The binder covers a mostly helical surface of a DUF2622 domain-containing protein from Burkholderiaceae, where acidic side chains adjoin a patch of valines, alanine and tryptophan.

Target: MESFLVRVELHGAADDDYEALHVQMAVFGFWRTITDTKGVTYELPPATYWGQSQYGTSRVVDFAHAACSIVGRRASIVASLTADTWFNGLKRV

Starting binder: MTEEEKRKEIRRLYRKIMETLRRVIISLANRDGFEISDEHIIRVLREFRDYAKKRVKRMIELAEEVEEEEEQ

In silico complex, binder last:
């Protein structure tokens, strides 16, 4: 199980499209939140997802692409395997 | 918003909720060979709940406004 950060830009999208995308990304195990080591959960920046997968970055991009296709939008997608993740200025949920 | 615009918006929000649920069901049904934990399923359902709750709240607000306008 490796950790991934995924960024998605939907082409020609309205806010409702991103909200629907968040639900579809959750099906693939990619969440709009990140939880720190003390158990506090924060909201990620717009269109940014955090998750675990047993697959590589190529496969993770395929999952995100499928989620975008389900919502009905073309997208620009970046996925990165992460060894260490730090953040600042995120809204606590 | 006019009364008719409010009624149309209520119908649009209802359709969005139903379509999003349908997409989740289809996605889960088409996961050949992929095992998803009970915990993961619950988290997905919570995400859908939050999506739906926001829209239901707006639908109720609009419906109440229409009722108030009809009473005047």
């Amino acid at each position: 199980m490796e950790s991934f950060l995924v960024r998605v830009e939907l082409h020609g999208a309205a806010d409702d499209d991103y909200e629907a995308l968040h639900v579809q990304m959750a099906v693939f195990g990619f969440w709009r939140t990140i939880t720190d080591t003390k158990g506090v959960t924060y909201e990620l920046p717009p269109a940014t997802y955090w998750g675990q997968s047993q697959y590589g970055t190529s496969r993770v991009v395929d999952f995100a692409h499928a989620a975008c296709s389900i919502v009905g939008r073309r997208a620009s997608i970046v996925a990165s395997l992460t060894a260490d993740t730090w953040f600042n200025g995120l809204k606590r949920v | 918003m006019t009364e008719e615009e409010k009624r149309k918006e209520i119908r649009r929000l209802y359709r969005k909720i139903m379509e999003t649920l349908r997409r989740v069901i289809i996605s889960l049904a088409n996961r050949d060979g992929f095992e998803i934990s009970d915990e993961h399923i619950i988290r997905v359902l919570r995400e859908f709940r939050d999506y739906a709750k926001k829209r239901v709240k707006r639908m109720i607000e609009l419906a109440e406004e229409v009722e108030e306008e009809e009473e005047q």

All structures and outcomes here come from computation, with nothing measured experimentally. Each mutant is built from and compared with the incumbent, the best design so far.

## R31P+R43F

The binder's loop residue Arg31 has no steady contact, while its Arg43, in helix 2, rests on target Trp31. Carrying R31P+R43F, the complex is predicted to be far less stable than the incumbent's. No reliable pose emerges, so neither replacement can be singled out.

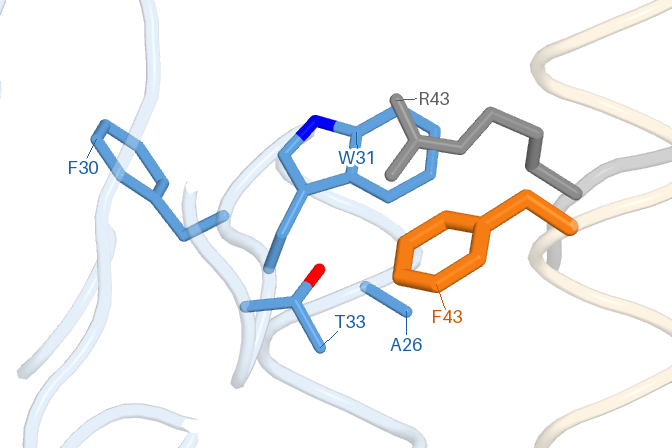
R43F near target Ala26, Phe30, Trp31 and Thr33, with the old side chain gray, the new one orange and target residues blue. In every panel, a dashed line is a polar contact in that particular model; a bond that most other predictions lack is treated as absent in the text.

## R31W+V44W+R55Y

Besides Arg31, this changes two binder residues in helix 2: Val44, against target Ala26 and Val27, and Arg55, salt-bridged to target Asp16 and Glu19. Modelled binding suffers badly. The binder's placement becomes uncertain; tryptophan may be too bulky for the valine's space.

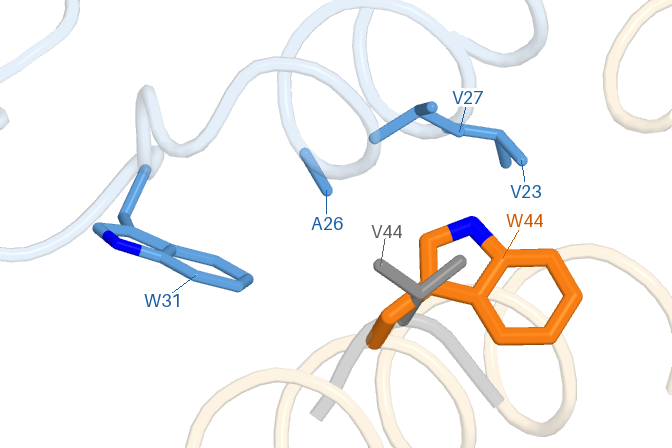
V44W near target Val23, Ala26, Val27 and Trp31.

## K16Y+L28M+E47D

In binder helix 1, Lys16 pairs with target Asp16 and Leu28 grazes target Val27; in helix 2, Glu47 brushes target Val23, Ala26 and Trp31. The mutant is predicted to engage less strongly than the incumbent. Tyrosine lies against Asp16, methionine meets Val27, and aspartate stays marginal. The lost salt bridge might contribute, though the cause is unresolved.

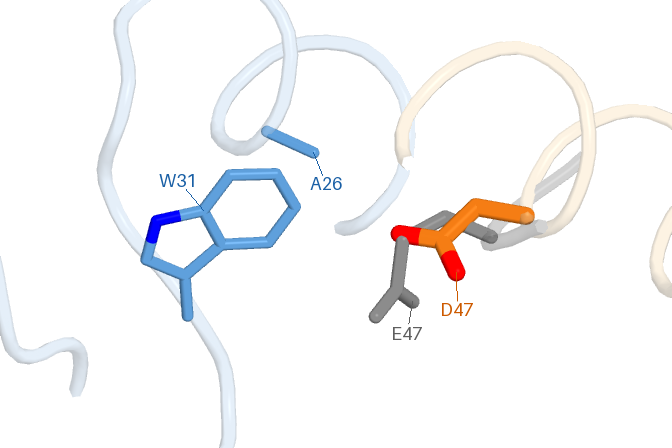
E47D near target Ala26 and Trp31.

## R23Y+R43I

Binder Arg23, in helix 1, packs against target Ile70 and hydrogen-bonds to its backbone; binder Arg43 covers target Trp31. With R23Y+R43I, the computed complex appears less stable. Both new side chains keep the packing, and binder Leu28 and Glu47 gain contacts, but the hydrogen bond disappears, a possible cost.

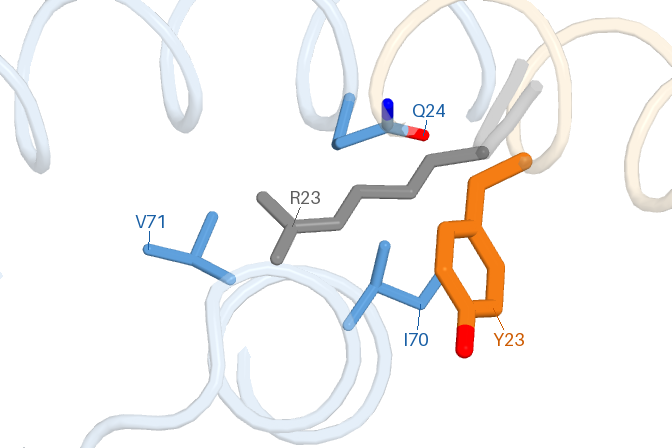
R23Y near target Gln24, Ile70 and Val71.

## S27T+V44A

Binder Ser27, in helix 1, hydrogen-bonds to target Gln24 and touches Val27; binder Val44 meets target Ala26 and Val27. The pair is predicted to hurt binding greatly. Threonine keeps serine's contacts and adds target Phe28, but alanine no longer reaches Ala26. Binder His40 loses its Ala26 backbone bond while meeting target Gly29. Shrinking the valine may loosen this corner.

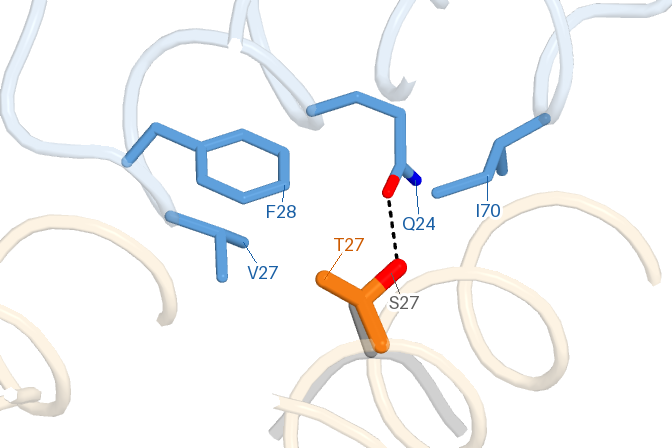
S27T near target Gln24, Val27, Phe28 and Ile70.

## E47R+Y51F+R55A

Along binder helix 2, Glu47 makes only glancing contact, Tyr51 lies across target Glu19, Ala20 and Val23, and Arg55 holds its salt bridges. This mutant engages the target less strongly in the model. Phenylalanine preserves the packing, but alanine loses contact. The new arginine reaches target His22, Val23 and Arg32, where like charges probably repel.

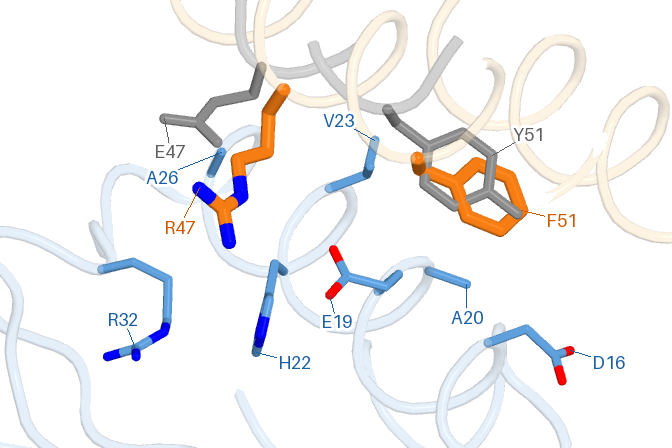
Y51F and E47R near target Glu19, Ala20, His22, Val23 and Arg32.

## K16R+R31Y+E47N

Of these binder residues, only Lys16 has a firm partner, target Asp16. The resulting complex is predicted to be much less stable. No dependable pose remains to explain why, although position 16 keeps its charge.

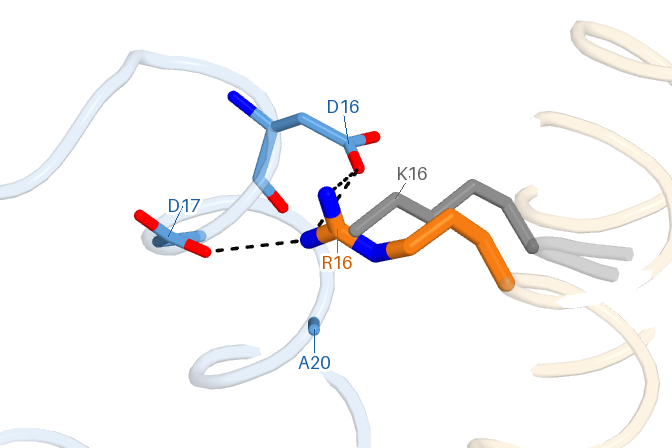
K16R near target Asp16, Asp17 and Ala20.

## T20M+H40L+R43W

Binder Thr20, in helix 1, sits on target Val23. Binder His40, in helix 2, hydrogen-bonds to the backbone of target Ala26 and Val27 and shares target Trp31 with Arg43. Predicted binding drops sharply, and the pose is unresolved. Leucine cannot make histidine's hydrogen bonds, and the other replacements add bulk; either could matter.

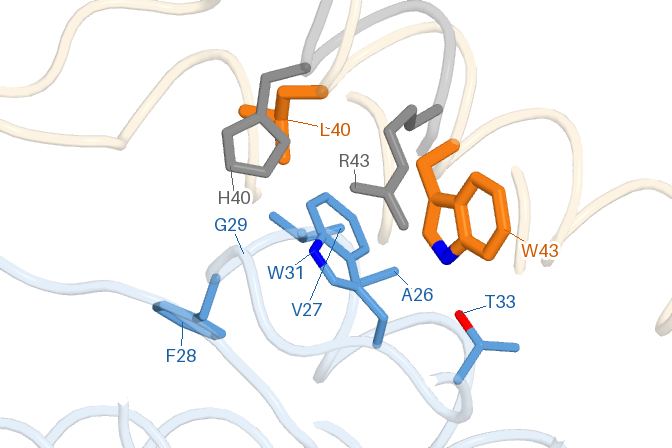
H40L and R43W near target Ala26, Val27, Gly29 and Trp31.

## R31N+R43K+E47D

Binder Arg43 leans on target Trp31, while binder Arg31 and Glu47 touch little. The mutant is expected to engage far more weakly than the incumbent. These mild-looking replacements leave no trustworthy pose, and hence no structural explanation.

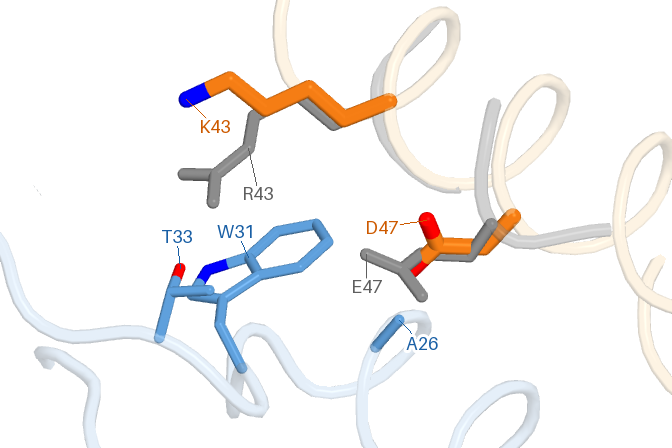
E47D and R43K near target Ala26, Trp31 and Thr33.

## E19H+S27N

In binder helix 1, Glu19 lacks a steady partner, and Ser27 contacts target Gln24 and Val27. Carrying E19H+S27N, the complex is predicted to be more stable, and this mutant becomes the incumbent.

Histidine takes over the hydrogen bond to target Ile70's backbone from binder Arg23, while asparagine only skims the surface. Binder Thr20 gains a backbone hydrogen bond with target Gln24, and binder Leu28 and Phe34 settle on target Val27 and Gln54, respectively. These added contacts plausibly explain the gain, which belongs to the pair.

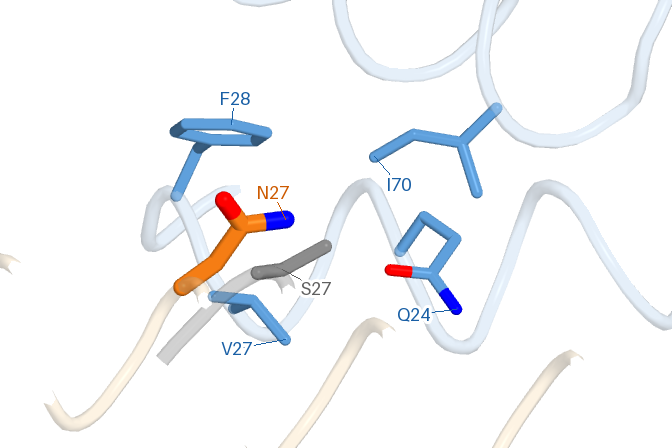
S27N near target Gln24, Val27, Phe28 and Ile70.

## R43L+E47I+Y51R

In binder helix 2, Arg43 covers target Trp31, Glu47 brushes Val23 and Ala26, and Tyr51 spans Glu19, Ala20 and Val23. These replacements are computed to damage binding severely. No convincing pose results; arginine may substitute poorly for a ring over largely nonpolar side chains.

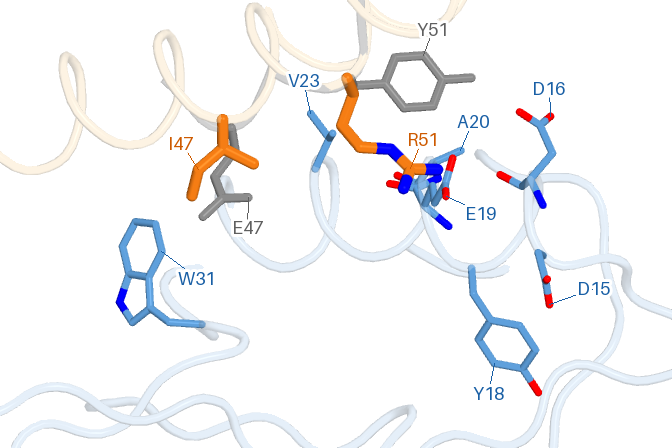
Y51R and E47I laid onto the earlier design's pose, near target Glu19, Ala20, Val23 and Trp31.

## F34Y+R43E

The binder's loop residue Phe34 contacts target Gln54 and Tyr55, and its Arg43 contacts target Trp31. Modelled engagement is weaker than the incumbent's. Tyrosine hydrogen-bonds to Tyr55 but leaves Gln54. Glutamate still touches Trp31, though an aromatic face may prefer arginine's flat, positively charged group.

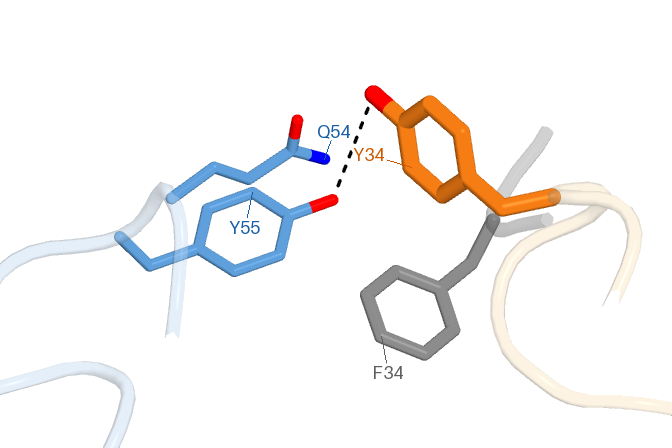
F34Y near target Gln54 and Tyr55.

## R23M+Y51F+Q72N

Binder Arg23 now only packs against target Ile70, Tyr51 spans target Glu19, Ala20 and Val23, and the binder's terminal Gln72 is free. The computed complex appears more stable, making this mutant the incumbent.

The new residues keep the same contacts, so these do not explain the gain. With binder His19 supplying the backbone bond, methionine may suit the greasy Ile70 better than arginine. Y51F also appears in an earlier losing mutant and cannot be credited alone.

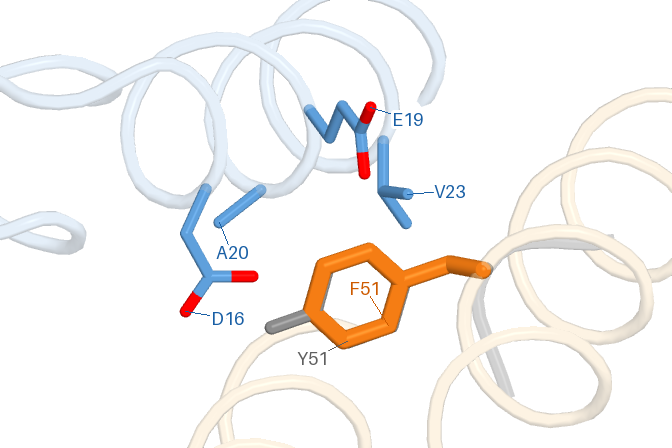
Y51F near target Asp16, Glu19, Ala20 and Val23.

## T20F+R55N

Binder Thr20 contacts target Val23 and Gln24, and binder Arg55 pairs with target Asp16 and Glu19. The replacements are predicted to hurt binding greatly. No credible pose is found. As with T20M, a larger side chain may crowd the target helix.

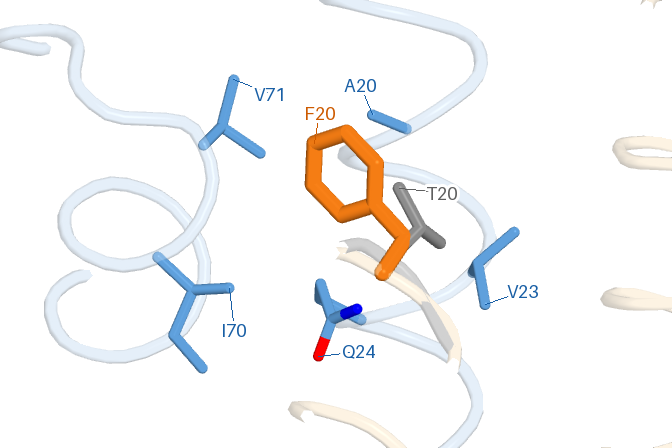
T20F near target Ala20, Val23, Gln24 and Ile70.

## K16M+R55M

Binder Lys16 forms salt bridges with target Asp16 and Asp17, and binder Arg55 with Asp16 and Glu19. The mutant is predicted to engage about as strongly as the incumbent, which stays. Both methionines lie against Asp16, and binder Glu47 and Phe48 gain packing on target Ala26 and Val23, respectively. That may offset the lost bridges, so charge alone is unlikely to explain earlier losses at these positions.

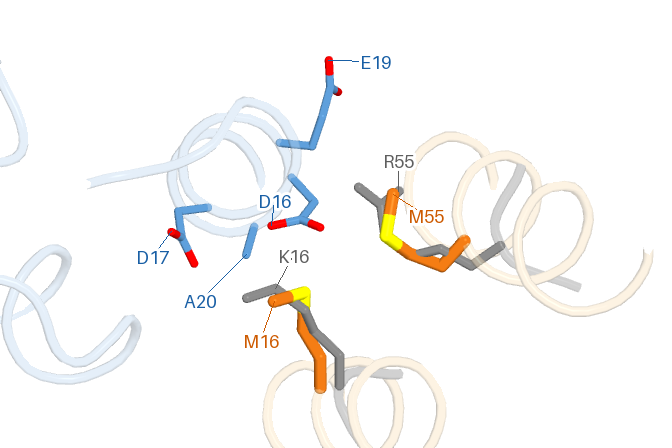
K16M and R55M near target Asp16, Asp17, Glu19 and Ala20.

## R12E+R31L+F34H

Binder Arg12, in helix 1, pairs with target Asp16. In the binder's loop, Arg31 now hydrogen-bonds to target Val27's backbone, and Phe34 touches target Gln54. The modelled complex appears about as stable, and the incumbent stands. Leucine packs against Val27, while glutamate and histidine lose contact, and binder Lys16 loses its bridge to target Asp17. These peripheral contacts seem dispensable.

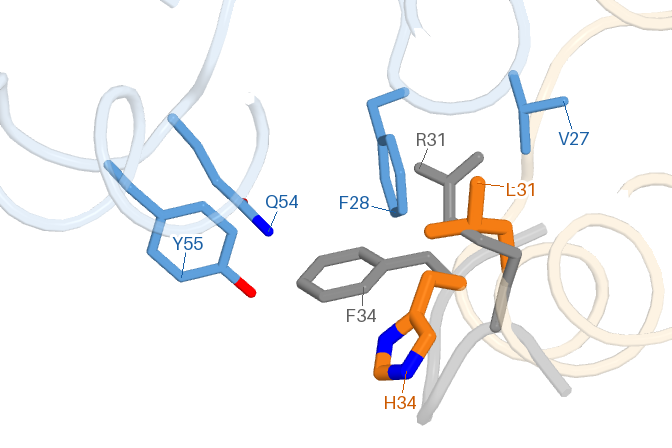
R31L and F34H near target Val27, Phe28, Gln54 and Tyr55.

## What this target wants

The best design carries E19H+R23M+S27N+Y51F+Q72N and is predicted to bind far better than the start, with a confidently modelled interface.

Final binder: MTEEEKRKEIRRLYRKIMHTLRMVIINLANRDGFEISDEHIIRVLREFRDFAKKRVKRMIELAEEVEEEEEN

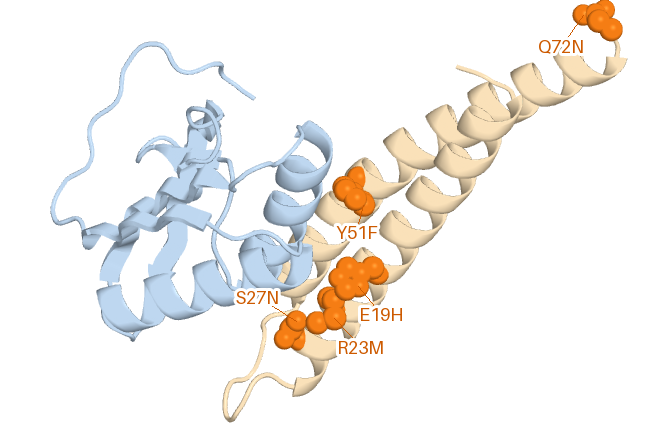
The final complex, with the target pale blue, the binder pale orange and side chains that differ from the start as orange spheres.

The predictions favor close packing over target Ala20, Val23, Ala26 and Val27. The binder supplies it with compact Thr20, aliphatic Val24, Leu28 and Val44, and an aromatic ring at 51. Binder His40 anchors to the backbone of target Ala26 and Val27, with Arg43 beside it on target Trp31. At target Ile70, the favored combination is a hydrogen-bonding histidine at binder position 19 and nonpolar methionine at 23.

Binder Arg12, Lys16, Lys54 and Arg55 complement the target's acidic Asp16, Asp17 and Glu19, although some of these bridges can go with little predicted change.

The predictions disfavor enlarging binder position 20, resizing Val44, replacing His40 or Arg43, and placing positive charge at 47 near target Arg32. Because every mutant combines replacements, each of these cautions remains an inference.